Mutational analysis of a nanobody against a Roseovarius DUF4177 domain-containing protein

The binder, a nanobody, covers a surface of the Roseovarius DUF4177 domain-containing protein formed by a strand, the loop that follows it and one face of a helix. All structures and binding effects described here are computed and would need confirmation by experiment.

Target sequence: MPLYEYKVLPAPTRGRKAPGVKTPEARFALGVEDLLNDMGRAGWEYLRTDILPSEERQGLTSTHTVYRSVAVFRREVVIPGTTQTTATDTAPDTAPLTPRSPDVIETD

Starting nanobody: EVQLVESGGGLVQPGGSLRLSCAASGRTSSIDDMAWFRQAPGQEREFVAGILLLAGITLYADSVRGRFTNSRDNSKNTLYLQMNSLRAEDTAVYYCAATSEYYGYIPRLPSDYNYWGQGTLVTVSS

Structure prediction before any mutation:
Amino acid sequence: MPLYEYKVLPAPTRGRKAPGVKTPEARFALGVEDLLNDMGRAGWEYLRTDILPSEERQGLTSTHTVYRSVAVFRREVVIPGTTQTTATDTAPDTAPLTPRSPDVIETD
Amino acid sequence: EVQLVESGGGLVQPGGSLRLSCAASGRTSSIDDMAWFRQAPGQEREFVAGILLLAGITLYADSVRGRFTNSRDNSKNTLYLQMNSLRAEDTAVYYCAATSEYYGYIPRLPSDYNYWGQGTLVTVSS
């Protein structure tokens, strides 16, 4: 069973200006798209957007509930020492013999 | 406020490498995004690479992807740009930029950044 790590970011609230993108609606969509693609390029899978309650200070002695929009991402964690060569293979046999290196004496 | 100082520019042959540094000082805890821009003579500043600090992710311009690597040391006050396989078209003044505004995506326009260094010159010539 794979392990996942999660990253939660405040959702974008600003539209991105770009050539040919002039309406507030289109700029906002582009900003959200940029977050998704920027994170995806770094290996993070988008899961969902949520609105969550947050108890926050208002002054020195009071708190109030603020609802925060967040974007939730995950990626698979590869824990050193838990990944076996067979785990990266489609079959239980040895990794394919590759001409890049001598068979079982590949460099460190 | 925030001050940015670039260093590491110089003259290098095509195919060579340079490492630029951007040291940030002042109210650096307010910085949300940092980026490298460059400006060749007679051209406007163009985006090179940016980092969304909260997410720890980097975006590269297509022209430098695979050749340049953006990174930060443990202090979080210094941004590095490792430039490999340099070409003549990489000749420019390189600027470090930062913003204290959270966009949610990596900002790509010079107008998105409100703190700027003075620049460091990179010349790629045989």
């Amino acid at each position: 069973m794979p392990l996942y790590e999660y990253k939660v970011l405040p959702a974008p609230t600003r539209g991105r200006k770009a050539p040919g993108v002039k309406t507030p609606e289109a700029r906002f969509a582009l900003g959200v798209e940029d977050l998704l693609n920027d994170m995806g390029r770094a290996g993070w899978e988008y899961l969902r957007t949520d609105i969550l309650p947050s108890e926050e200070r208002q002054g020195l002695t009071s708190t109030h509930t603020v609802y925060r929009s967040v974007a939730v991402f995950r990626r698979e964690v590869v824990i050193p020492g838990t990944t076996q060569t067979t785990a990266t293979d489609t079959a239980p046999d040895t990794a394919p013999l590759t001409p890049r290196s001598p068979d079982v004496i590949e460099t460190d | 406020e925030v001050q940015l100082v670039e260093s590491g520019g110089g003259l290098v042959q095509p195919g060579g490498s340079l490492r630029l540094s951007c040291a940030a000082s002042g109210r650096t805890s307010s910085i949300d995004d940092m980026a490298w821009f460059r400006q060749a003579p007679g051209q406007e500043r163009e985006f090179v690479a940016g980092i969304l600090l909260l997410a720890g992710i980097t975006l590269y311009a297509d022209s430098v992807r695979g050749r340049f690597t953006n990174s930060r040391d443990n202090s979080k006050n210094t941004l590095y740009l490792q430039m490999n396989s340099l070409r003549a078209e990489d000749t420019a003044v390189y600027y470090c930029a930062a913003t204290s505004e959270y966009y949610g995506y990596i900002p790509r326009l010079p107008s998105d950044y409100n703190y700027w260094g003075q620049g460091t010159l990179v010349t790629v010539s045989s």

Numbering is sequential along each chain and follows no antibody scheme. On the target, the strand carries K7, L9 and P10, the loop spans A11 to K17, and the helix presents G31, D34, L35, D38, M39, R41 and A42. All mutations are in the binder. Each step modifies the template, meaning the best design so far, and is compared with it.

Step 1. L59Y/Y105N alters CDR2 L59, which grazes target D38 and R41, and CDR3 Y105, which lies against target R16, G31, D34 and L35 and hydrogen-bonds to the G15 backbone. Modelling places the variant below the template. Y59 meets D38, while N105 turns to target P12, T13 and R14, and binder E101 loses its salt bridge to R14. Asparagine is probably too small to span loop and helix as the ring does.

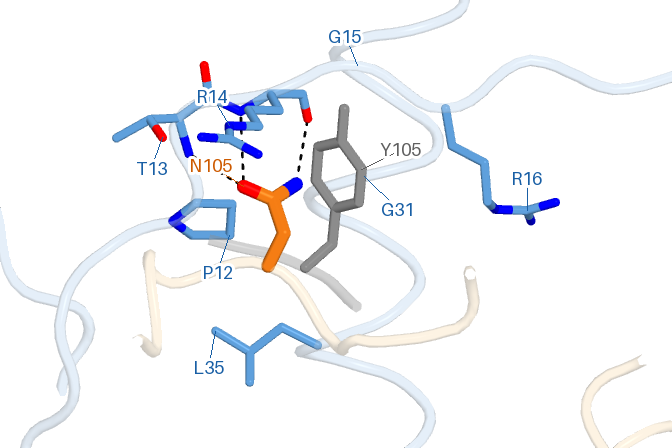
Y105N near target P12 to R16, G31 and L35, with the old side chain gray, the new one orange and target residues blue. These views use one predicted model apiece and draw its polar contacts as dashes; the text follows the consensus of the predictions, so the two can differ.

Step 2. I57D/R108Y replaces CDR2 I57, which rests on target D38, M39 and A42, and CDR3 R108, which forms salt bridges with target D34 and D38. The binder is expected to show a large loss in affinity. No reliable pose emerges. The pair adds a negative charge and removes a positive one beside an acidic helix, so either mutation could be responsible.

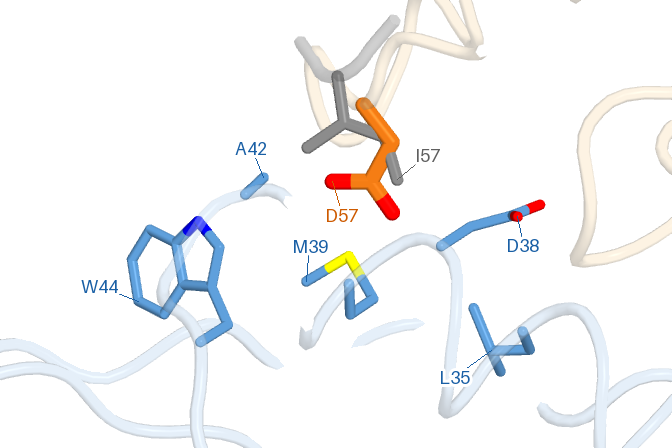
I57D, overlaid on the template pose, with target D38, M39 and A42.

Step 3. L52Y/E101L changes CDR2 L52, which has no persistent contact, and CDR3 E101, the salt-bridge partner of target R14. The predicted hold on the target tightens, and the variant becomes the template. Y52 reaches target L9, L101 still lies against R14, and binder Y102 and Y105 gain hydrogen bonds to R14 in a shifted pose. The larger ring may fill space over the hydrophobic strand, although its contribution is not isolated.

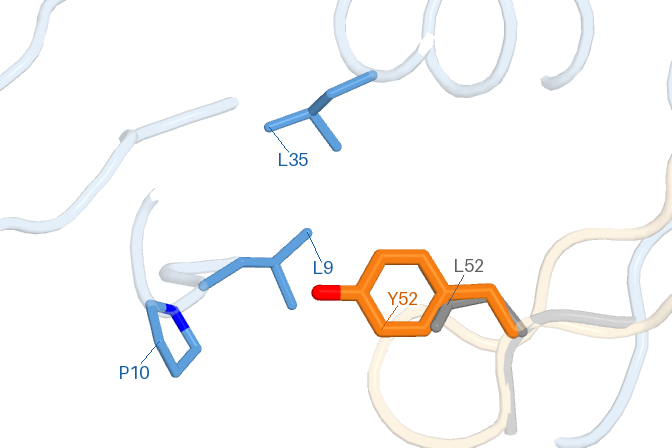
L52Y with target L9, P10 and L35.

Step 4. L54Q/L101P substitutes CDR2 L54, which covers target L9 and P10, and L101, which contacts target R14. The computed ranking falls below that of the template. Q54 keeps only L9, and although P101 still touches R14, the backbone of binder Y102 loses its bond to that residue. Glutamine may suit the nonpolar strand poorly, and proline may constrain CDR3.

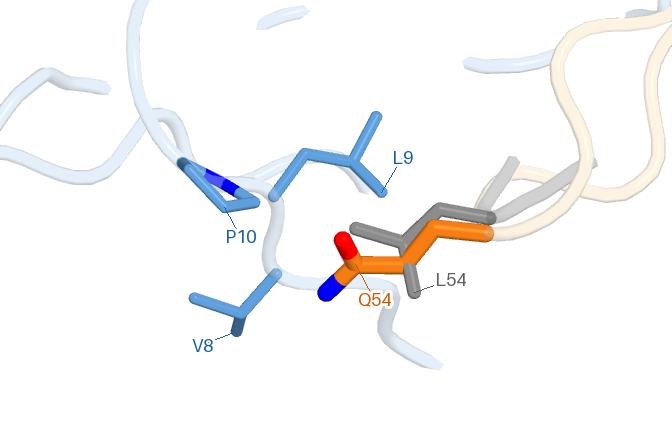
L54Q with target V8, L9 and P10.

Step 5. R108P/L109G removes R108, which pairs with target D34 and D38, and its neighbor L109, which brushes target K17. Affinity is predicted to decline. P108 touches only target R16, G109 skims target P102, and binder I106 loses its backbone bond to D38. The missing salt bridges are a likely cause, though both mutations also change backbone flexibility.

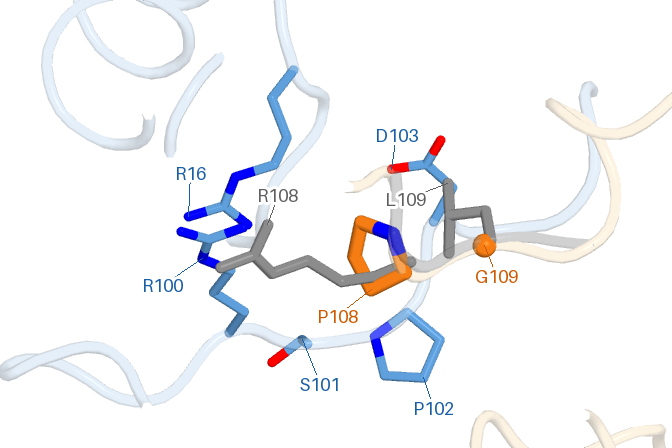
R108P/L109G with target R16 and R100 to D103, the old binder overlaid on the new pose.

Step 6. D33N/L59Y neutralizes CDR1 D33, which makes no lasting contact, and enlarges L59, at the edge of target D38 and R41. The modelled grip strengthens, and this design is carried forward. N33 remains out of contact, Y59 lies against D38 and R41, and binder Y52 meets target L35, while a few other helix contacts lapse. Better coverage of the helix may help, but L59Y also appears in the unfavorable step 1, and the effects of the two mutations cannot be separated.

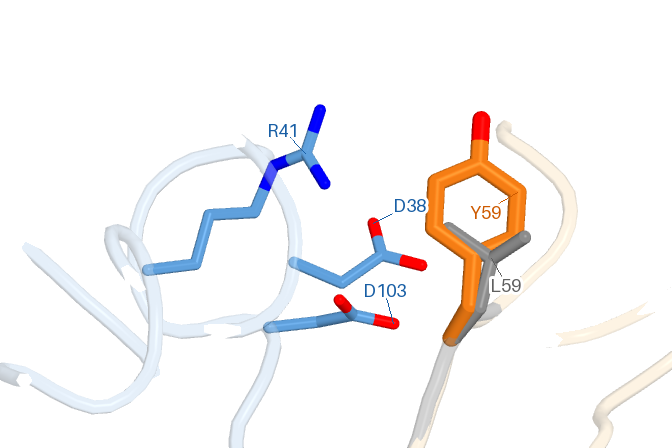
L59Y with target D38, R41 and D103, the old binder overlaid on the new pose.

Step 7. Y52M/Y103L replaces Y52, on target L35, and CDR3 Y103, which lies along target R14 and shares a backbone hydrogen bond with target T13. The prediction ranks this pair beneath the template. M52 and L103 still touch L35 and R14, respectively, but binder Y102 and Y105 lose hydrogen bonds to the target loop. The rings may help position CDR3 in a way that aliphatic side chains do not.

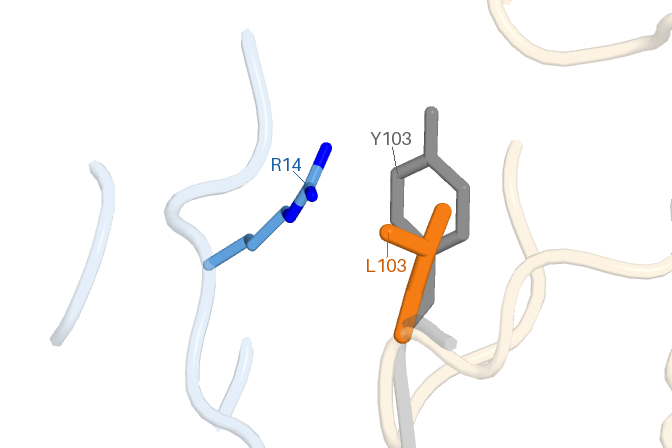
Y103L with target R14.

Step 8. Y52R/L101E puts charges in place of Y52, which contacts target L35, and L101, which contacts target R14. A loss in affinity is computed. E101 regains its salt bridge, but R52 only skirts target L9 and L35, and the backbones of binder Y102 and Y103 lose bonds to the loop. Arginine is plausibly a poor partner for the two leucines.

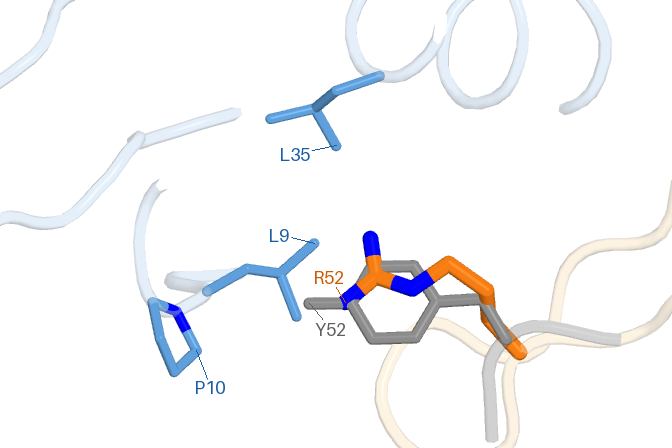
Y52R with target L9, P10 and L35.

Step 9. In CDR2, I51A/A55N changes I51, which has no regular target contact, and A55, which sits on target L9 and bonds through its backbone to target K7. The predicted hold loosens greatly, and the complex cannot be placed with confidence. Asparagine may crowd the strand, or the smaller residue at 51 may leave CDR2 unsupported.

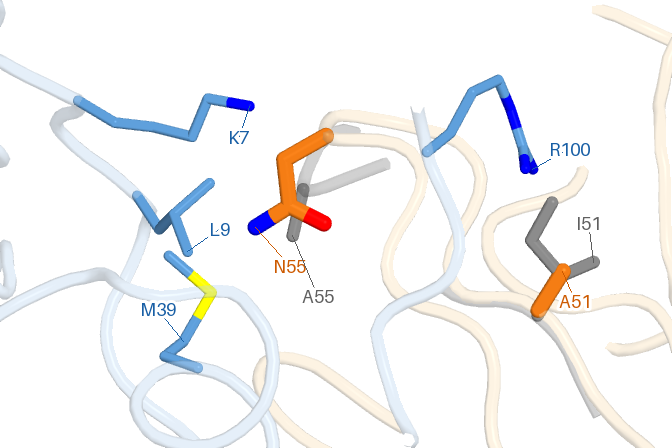
I51A/A55N, overlaid on the template pose, with target K7, L9 and M39.

Step 10. L101F/Y105Q replaces L101, beside target R14, and Y105, which bonds to the backbone of target R14 to R16 and extends to G31, D34 and L35. Modelling puts the variant far below the template. With no dependable pose, new contacts cannot be assigned. As in step 1, loss of the ring between loop and helix is a reasonable suspect.

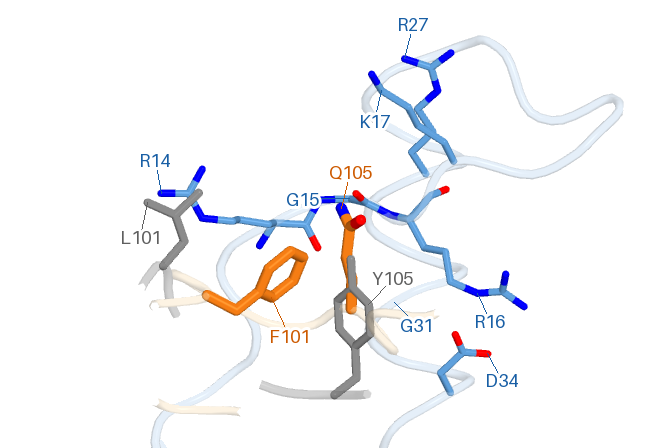
L101F/Y105Q, overlaid on the template pose, with target R14 to K17, G31 and D34.

Step 11. Y52L/R108F exchanges Y52, on target L35, and R108, the partner of target D34 and D38. Expected affinity drops sharply, and the binding mode is unresolved. The starting design adopts a pose with L52, so suspicion falls more on phenylalanine, which cannot pair with the two aspartates.

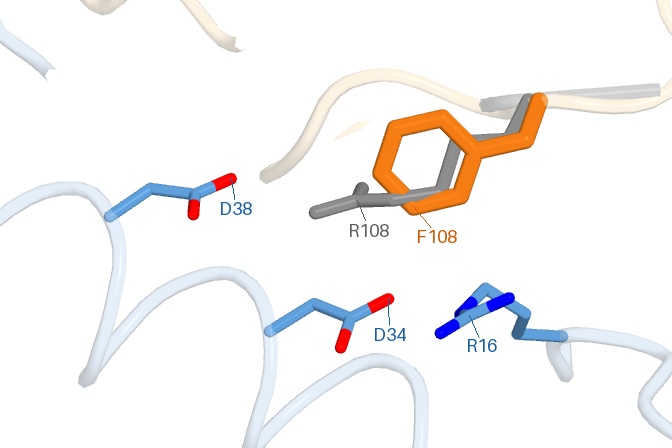
R108F, overlaid on the template pose, with target R16, D34 and D38.

Step 12. L101P/Y105S again alters L101, against target R14, and Y105, between the target loop and helix. The computed hold is much weaker, with no credible pose. P101 is compatible with a pose in step 4, on an earlier template, which suggests that the small serine accounts for much of the loss.

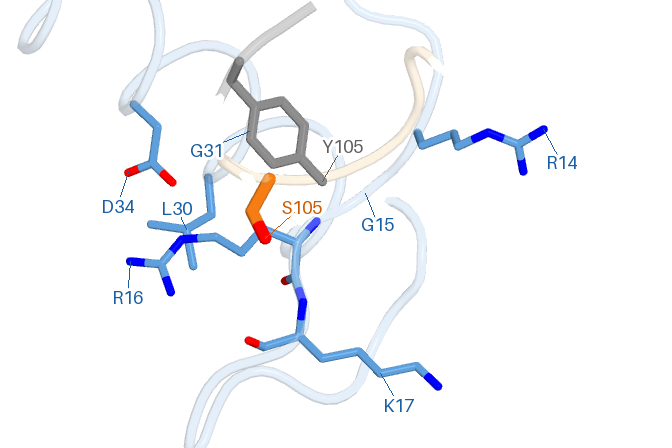
Y105S, overlaid on the template pose, with target R14 to K17, G31 and D34.

Step 13. L101E/Y105F returns glutamate to position 101, beside target R14, and removes the hydroxyl from Y105, a residue hydrogen-bonded to the target loop backbone. The prediction places the variant above the template, which it replaces. E101 forms the R14 salt bridge, F105 lies against target R14, G15, R16 and G31, and binder L109 settles on target K17. The ring therefore seems more important than its hydroxyl, although the restored charge pair may supply the gain.

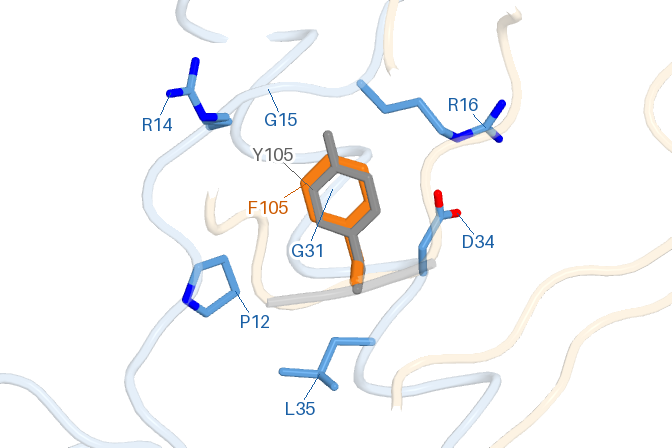
Y105F with target R14 to R16, G31, D34 and L35.

Step 14. Y59F/G104V modifies Y59, now only lightly touching target D38 and R41, and CDR3 G104, which grazes target P12 and L35. A large fall in affinity is predicted, and no convincing complex forms. Branched valine may not fit the space or backbone shape that glycine allows, though the lost hydroxyl at 59 could also matter.

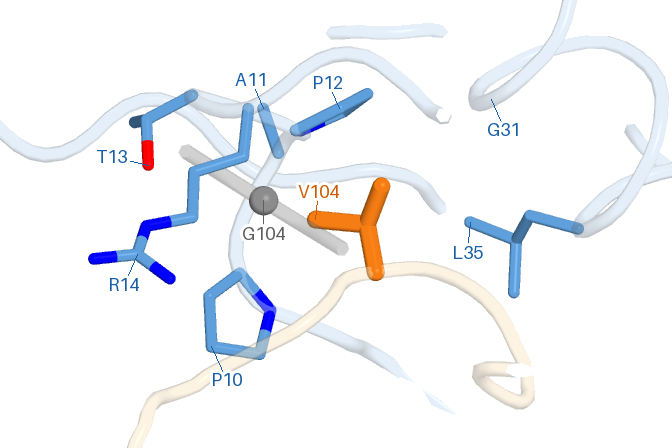
G104V with target P10 to R14, G31 and L35.

Step 15. Y52V/G56K changes Y52, against target L35, and CDR2 G56, at the margin of target K7. The modelled hold slackens considerably. V52 makes no stable contact, K56 just reaches target K7 and D103, and binder Y102 and Y103 lose their backbone bonds to target T13. Valine is probably too short, and the added lysine may be repelled by K7.

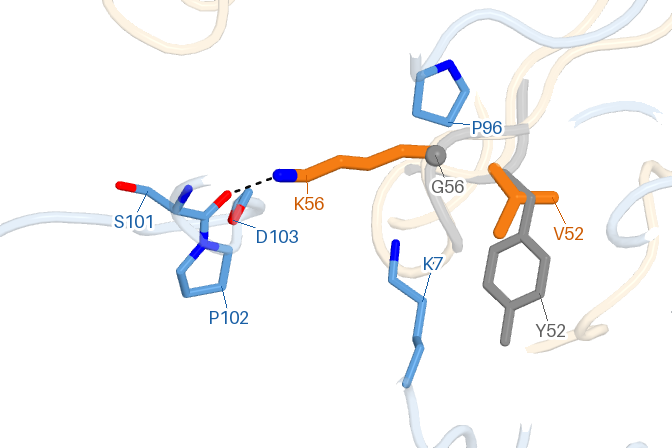
Y52V/G56K with target K7 and S101 to D103, the old binder overlaid on the new pose.

Step 16. Y52K/R108G removes the Y52 ring from target L35 and the R108 side chain from target R16, D34 and D38. The variant is computed to rank far below the template and has no well-defined pose. Both a charge facing leucine and the absent salt bridges could contribute.

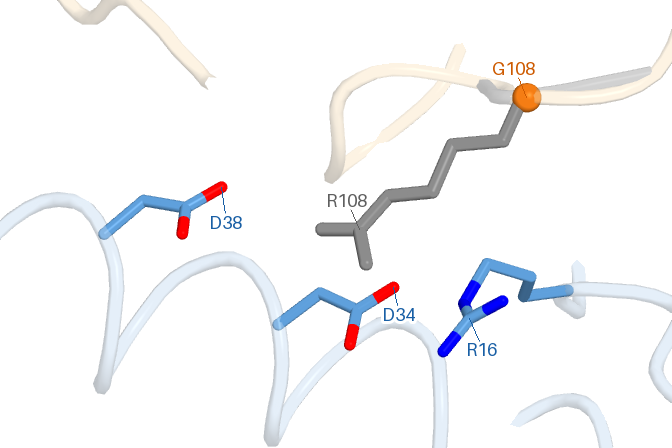
R108G, overlaid on the template pose, with target R16, D34 and D38.

Step 17. A55S/Y59V substitutes A55, which contacts target K7 and L9, and Y59, on the fringe of target D38 and R41. The binder is expected to lose much of its affinity. S55 retains both contacts and V59 meets D38, but in the shifted pose binder Y52 leaves target L35 and binder Y102 loses its bond to target T13. The local contacts do not explain so large an effect.

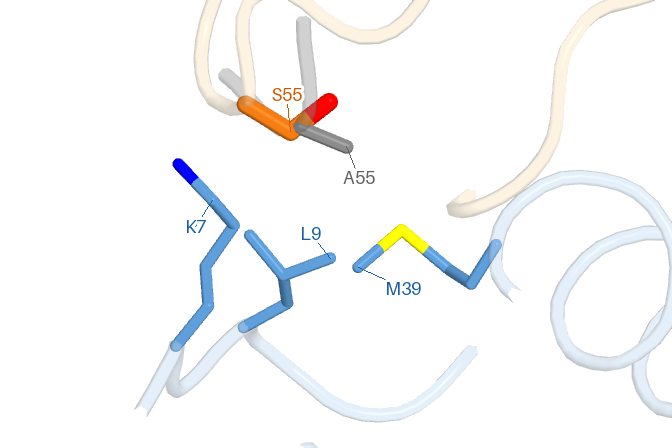
A55S with target K7, L9 and M39.

Step 18. E101T/Y103N replaces the charge of E101 and the ring of Y103, both of which engage target R14. The predicted hold weakens markedly, and the pose is uncertain. Leucine is tolerated at 101 in earlier templates, so the likelier cause is loss of the ring, or of both R14 partners together.

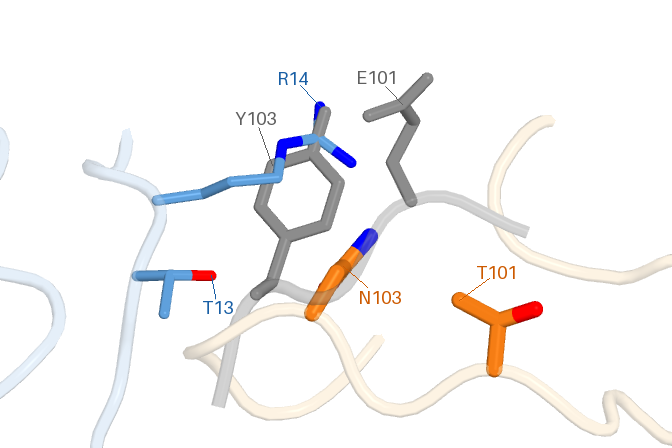
E101T/Y103N with target T13 and R14.

The best design overall is that of step 13, carrying D33N/L52Y/L59Y/Y105F, with E101 restored. It is predicted to bind far better than the starting nanobody, and its interface is modelled with confidence.

Final nanobody: EVQLVESGGGLVQPGGSLRLSCAASGRTSSIDNMAWFRQAPGQEREFVAGIYLLAGITYYADSVRGRFTNSRDNSKNTLYLQMNSLRAEDTAVYYCAATSEYYGFIPRLPSDYNYWGQGTLVTVSS

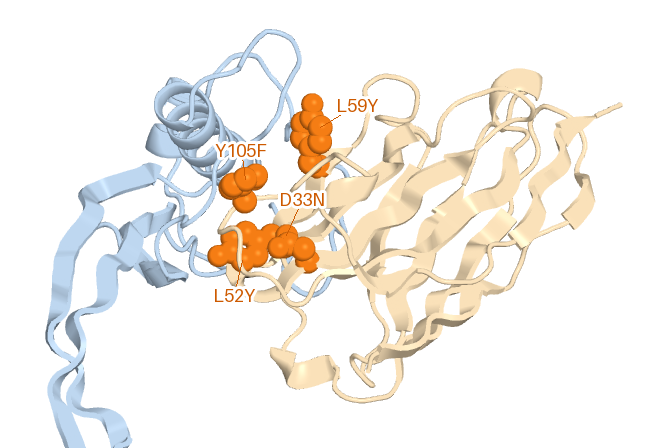
The final complex, with the target pale blue, the binder pale orange and side chains that differ from the start as orange spheres.

Because mutations were made in pairs, preferences at single positions remain inferences. Against the target strand and the nonpolar part of the helix, the predictions favor a hydrophobic CDR2: Y52 on L35, L54 on L9 and P10, a small A55 bonded to K7, and I57 on D38 and M39. Tyrosine is also retained at binder position 59, despite its marginal final contacts.

Along the target loop, they favor aromatic CDR3 residues. Binder Y102 and Y103 make backbone hydrogen bonds to T13, Y102 also engages P10 and R14, and a ring at 105, phenylalanine or tyrosine, spans R14 to R16 and G31. Binder E101 pairs with target R14, although leucine can serve there, and binder R108 pairs with target D34 and D38.

The predictions disfavor removing R108, placing small or polar nonaromatic residues at 105, and replacing the rings at 52 or 103. On thinner evidence, they also argue against polar or charged substitutions at binder positions 54 to 57 and added bulk at G104.